Changing an antibody Fv against a DsrH/TusB family sulfur metabolism protein

The target, a DsrH/TusB family protein from Gammaproteobacteria: MILFNLINPAADLTELAQLCTPADTVLLRQDAVYLVLQPSLPFTCRVLALSSDLAWRNLAKPAHIQLINTQEWVQLTAAANKSILWR

The starting heavy and light chains, each numbered sequentially: VH: EVQLLESGPGLVKPSQTLSLTCTVSGGSISSPNLVWSWIRQHPGKGLEWIGYITASGITNYNPSLKSRVAMSVDTSKNQFSLTLSSVTAADTAVYYCARLPGNPWEDDIWGQGTLVTVSS VL: DIQMTQSPSSLSASVGDRVTIACRASQSVAFFLNWYQQKPGKAPKLLIYAASNLQSGVPSRFSGSGSGTDFTLTISSVRPEDFATYFCQQDFSMPLTFGQGTKVDIK

Nothing was measured in an assay; all structures and effects on binding were computed by a model.

1. The first change was heavy N103Q in CDR-H3, where the asparagine hydrogen-bonded to the backbone of target T44. The variant was predicted to bind less avidly than the parent sequence and was dropped. It could not be placed reliably on the target, so its contacts offered no explanation.

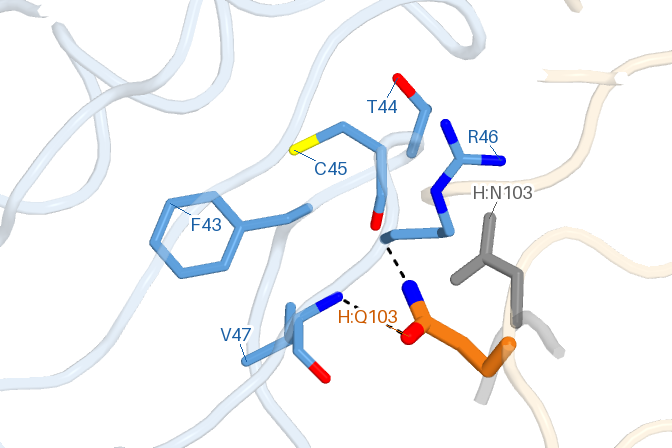
Heavy N103Q beside target F43 to V47, with the old side chain gray, the new one orange and the target residues blue. In every panel, a dashed line is a polar contact in that particular model; a bond that most other predictions lack is treated as absent in the text.

2. This step paired heavy P32Y with light F32M. The proline, in CDR-H1, grazed target S40, and the phenylalanine, in CDR-L1, lay against target R46, L48 and L76. In the computational screen, the pair was predicted to leave binding about unchanged, and the parent sequence stayed. The tyrosine found no lasting partner, while the methionine kept target R46 and L76, suggesting that this site did not require a ring.

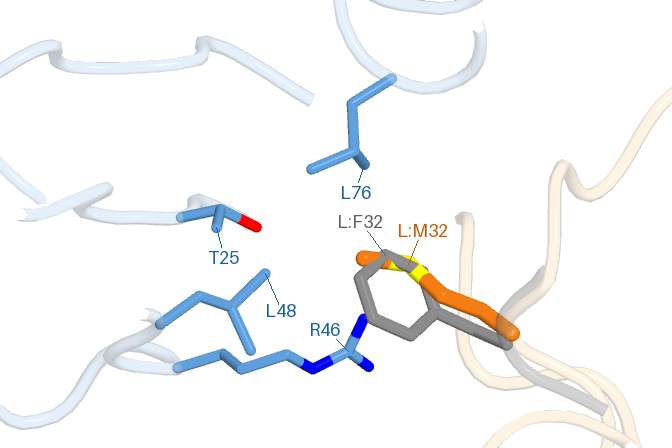
Light F32M with target R46, L48 and L76.

3. Heavy P32I alone replaced the proline that brushed target S40. With this change, predicted binding stayed roughly put, and it was not kept. The isoleucine rested on target P42 and heavy W105 reached target V47 and I65, but these added contacts brought no evident benefit.

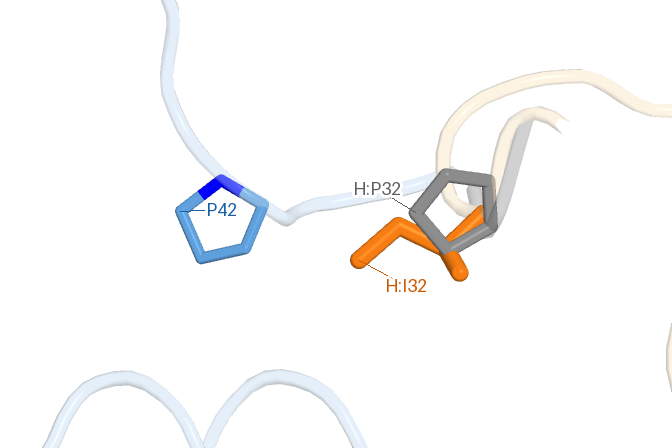
Heavy P32I near target P42, with the old binder laid onto the new pose.

4. Light F32I came with light S93N. The phenylalanine touched target R46, L48 and L76, while the serine, in CDR-L3, had no consistent contact. Against the target, the pair made for a better predicted binder and became the parent sequence. The isoleucine retained target R46 and L76, and the asparagine hydrogen-bonded to the backbone of target M1. The amide's greater reach plausibly helped, although this step alone could not separate the changes.

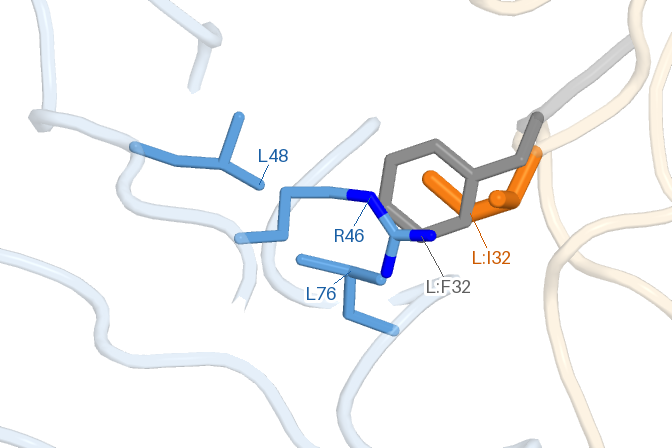
Light F32I with target R46, L48 and L76.

5. Heavy N33I replaced a CDR-H1 asparagine that hydrogen-bonded to the backbone of target L41. Set against the parent sequence, the variant was predicted to bind tighter, and it was carried forward. The isoleucine settled against target P42 and F43. Covering these nonpolar residues apparently outweighed the loss of the hydrogen bond and of the contacts from heavy P104 to target H64 and light F31 to target L48.

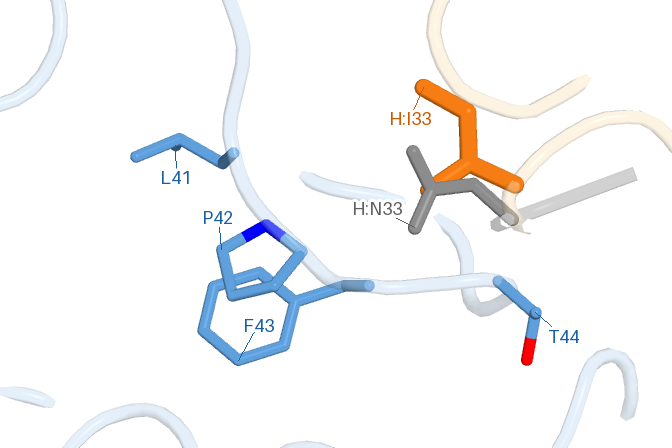
Heavy N33I with target L41, P42 and F43.

6. Light F31T changed a CDR-L1 phenylalanine that lay across target I68, E72 and L76. The variant was expected to bind far less avidly than the parent sequence and was discarded. No dependable complex emerged. A small, polar threonine probably could not cover the helix face and neighboring loop as the ring had.

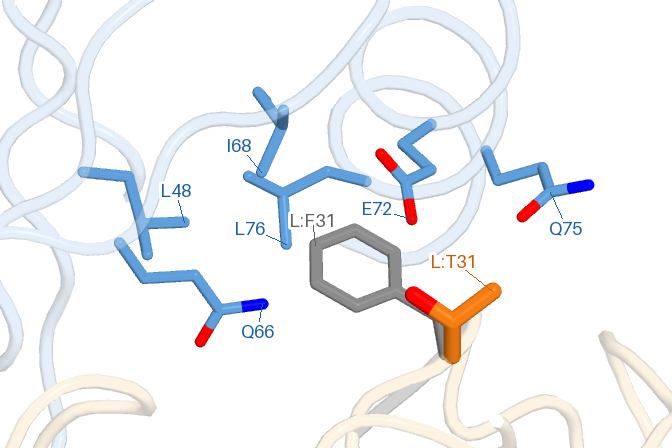
Light F31T laid onto the earlier design's pose, near target I68, E72 and L76.

7. Heavy N103Q was tried again, in a parent sequence whose asparagine now leaned on target R46. The screen predicted essentially unchanged binding, so asparagine stayed. The glutamine hydrogen-bonded to the backbone of target C45 and V47 and touched target R46 and V47. Those bonds may only have repaid the cost of ordering and desolvating a longer side chain. The contrast with step 1 suggested that the effect depended on the surrounding sequence.

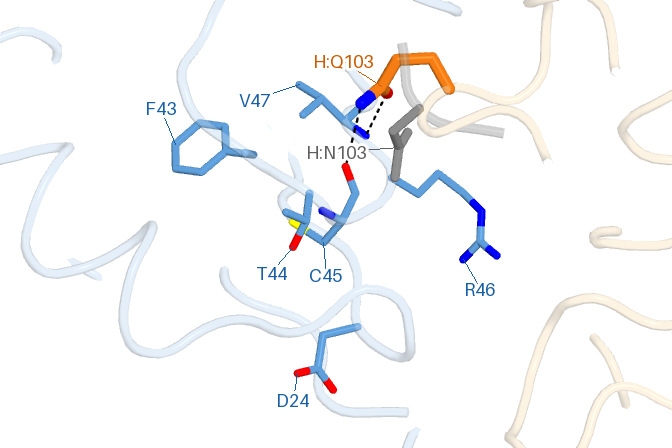
Heavy N103Q with target C45, R46 and V47.

8. Light I32F restored the original ring where isoleucine touched target R46 and L76. When this change was made, computed binding held about level, and isoleucine was retained. The ring regained target L48, while light F31 lost target L76. Since the two side chains seemed interchangeable here, light S93N was the likelier source of the gain in step 4.

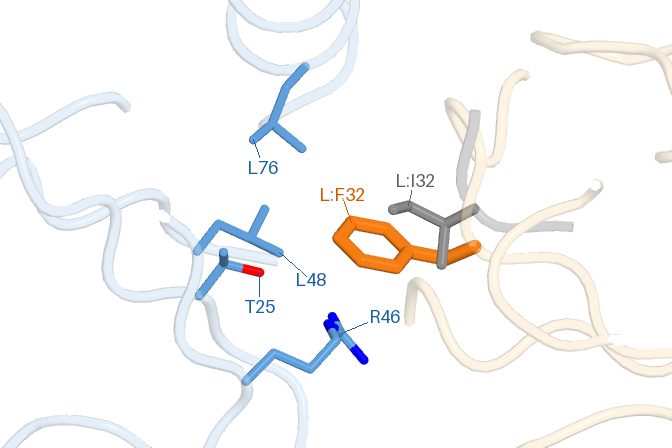
Light I32F with target R46, L48 and L76.

9. Heavy I33L was combined with heavy N103F. The isoleucine sat on target P42 and F43, and the asparagine on target R46. Together the changes made for a much worse binder in the model, and neither was kept. The leucine held the same partners and added target T44, while the phenylalanine spread over target R46, V47, L48 and Q66. These contacts did not explain the loss. A bulky ring may have covered backbone groups it could not hydrogen-bond to, but the leucine could also have been responsible.

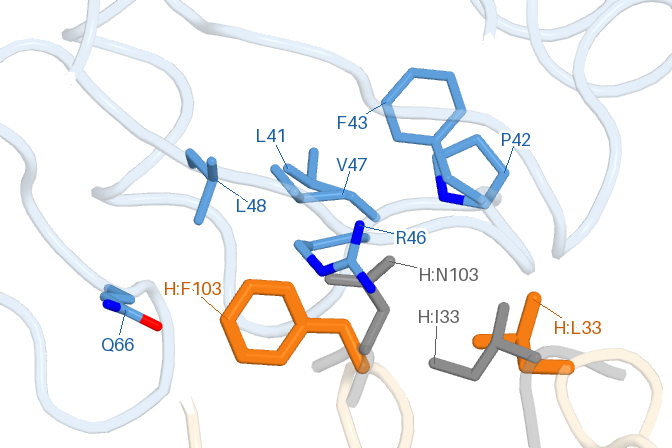
Heavy N103F and heavy I33L with target P42, F43, R46, V47, L48 and Q66.

10. Heavy N103D came with light S28I. The asparagine contacted target R46, and the serine, in CDR-L1, only skimmed target A79. Compared with the parent sequence, the variant was predicted to bind far more weakly and was set aside. Its position on the target was uncertain. Aspartate cannot donate side-chain hydrogen bonds and may have been repelled by target backbone carbonyls despite the nearby arginine, though neither change was tested alone.

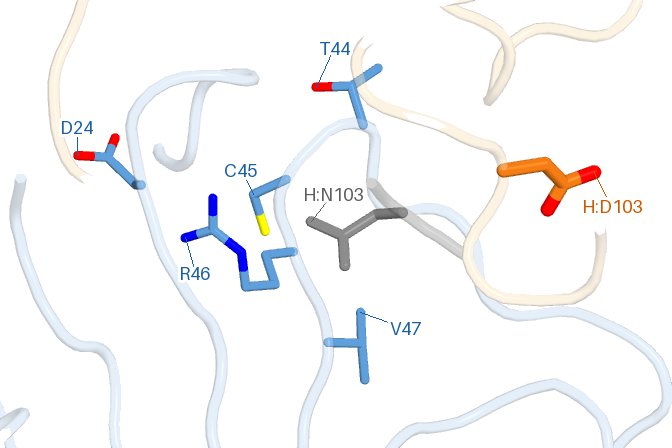
Heavy N103D laid onto the earlier design's pose, near target D24 and T44 to V47.

11. This step joined light S28T to light N53T. The serine had marginal contact with target A79, as did the CDR-L2 asparagine with target Q66. The variant was expected to bind less avidly, so the parent sequence stood. Light T28 rested against target A79, whereas light T53 had no stable partner. Losing the amide near target Q66 may have cost more than the new packing returned, but the effects were not separated.

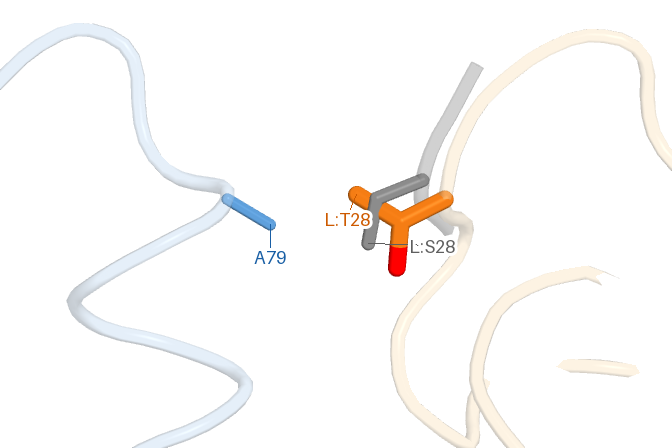
Light S28T beside target A79.

12. Heavy I33D and light N93R replaced the isoleucine on target P42 and F43 and the asparagine bonded to the backbone of target M1. In the screen, the pair was predicted to weaken binding greatly and was rejected. The model settled on no reliable arrangement. A charge against the nonpolar patch, the loss of the well-placed amide, or both could have been the cause.

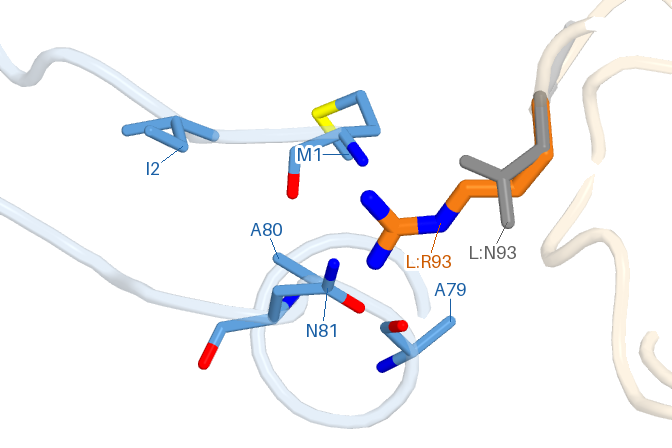
Light N93R laid onto the earlier design's pose, near target M1, I2, A79 and A80.

13. Heavy P101L changed a CDR-H3 proline that made no persistent contact with the target. With leucine there, predicted binding went up, and the variant became the parent sequence. The leucine only brushed target P22, but heavy P104 regained target H64 and light F31 regained target L48. The benefit may therefore have been indirect, with removal of the rigid proline letting the loop settle differently.

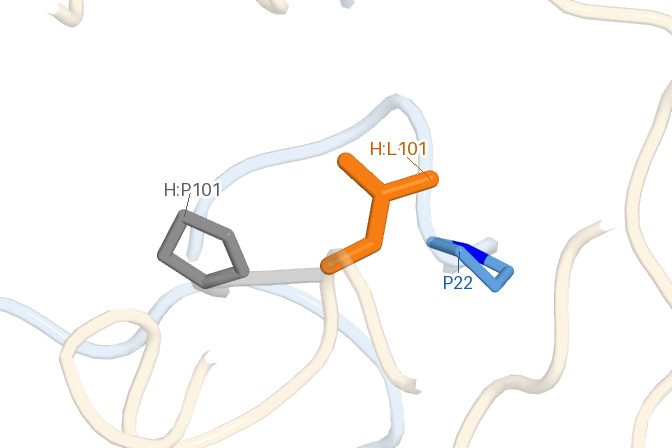
Heavy P101L near target P22, with the old binder laid onto the new pose.

14. Heavy N103Q was paired with heavy P104N. The asparagine now only grazed target F43, T44 and C45, and the proline rested on target H64. The pair made for a far better predicted binder and was carried forward. Heavy Q103 hydrogen-bonded to the backbone of target L41 and F43, and met target V47 through both packing and a main-chain hydrogen bond. Heavy N104 kept target H64 and bonded to its backbone. Nearby, heavy G102 paired backbone to backbone with target R46, and heavy W105 gained target L48 and Q66. Replacing another proline probably let CDR-H3 align with the target strand.

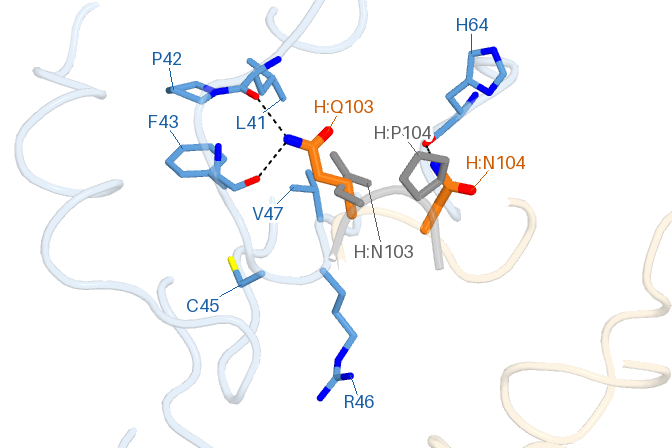
Heavy N103Q and heavy P104N with target L41, F43, R46, V47 and H64.

15. Heavy Q103N shortened the glutamine that bonded to the backbone of target L41, F43 and V47. Relative to the parent sequence, the variant was predicted to bind more weakly, so glutamine stayed. The asparagine still reached target F43, but its main chain paired with target C45 instead of V47. Heavy G102 lost its bond to target R46, and heavy W105 traded target R46 and L48 for H64 and I65. Glutamine's extra length thus appeared to hold the loop in register, an advantage seen only with heavy L101 and N104 present.

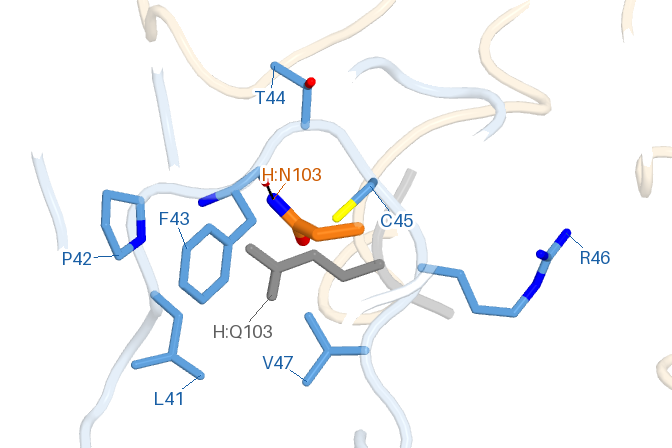
Heavy Q103N with target L41, F43, C45, R46 and V47.

The best design came from step 14 and was predicted to bind far better than the start. It carried heavy N33I, P101L, N103Q and P104N, with light F32I and S93N.

Its sequence: VH: EVQLLESGPGLVKPSQTLSLTCTVSGGSISSPILVWSWIRQHPGKGLEWIGYITASGITNYNPSLKSRVAMSVDTSKNQFSLTLSSVTAADTAVYYCARLLGQNWEDDIWGQGTLVTVSS VL: DIQMTQSPSSLSASVGDRVTIACRASQSVAFILNWYQQKPGKAPKLLIYAASNLQSGVPSRFSGSGSGTDFTLTISSVRPEDFATYFCQQDFNMPLTFGQGTKVDIK

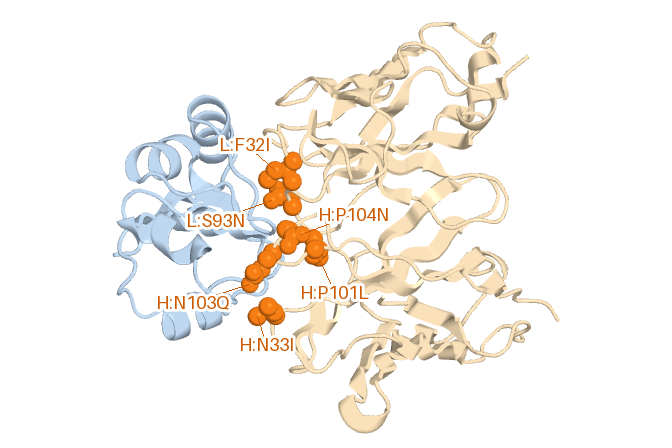
The whole final complex, with the target pale blue, the binder pale orange and the side chains that differ from the start as orange spheres.

The predictions favored a CDR-H3 that hydrogen-bonded to the target's backbone. Heavy G102 and Q103 paired with the strand at target R46 and V47, while a long, neutral amide at heavy 103 and a shorter one at heavy 104 reached the adjoining target loops. Glutamine paid off only once the prolines at heavy 101 and 104 were gone.

Around that loop, they favored nonpolar cover: isoleucine at heavy 33 on target P42 and F43, leucine at heavy 101 by target P22, and a ring at light 31 across target I68, E72 and L76. Asparagine appeared to suit light 93, beside target M1, and perhaps light 53, beside target Q66. Heavy 32 and light 32 tolerated the substitutions tried. The salt bridge from light D91 to target R46 and the packing of heavy Y52, heavy W105 and light F92 also featured in the modelled interface, but those positions were never varied.

The predictions argued most directly against a small, polar residue at light 31. They also disfavored variants with a charge at heavy 33, heavy 103 or light 93, or an aromatic ring at heavy 103, although each of those warnings rested on paired changes.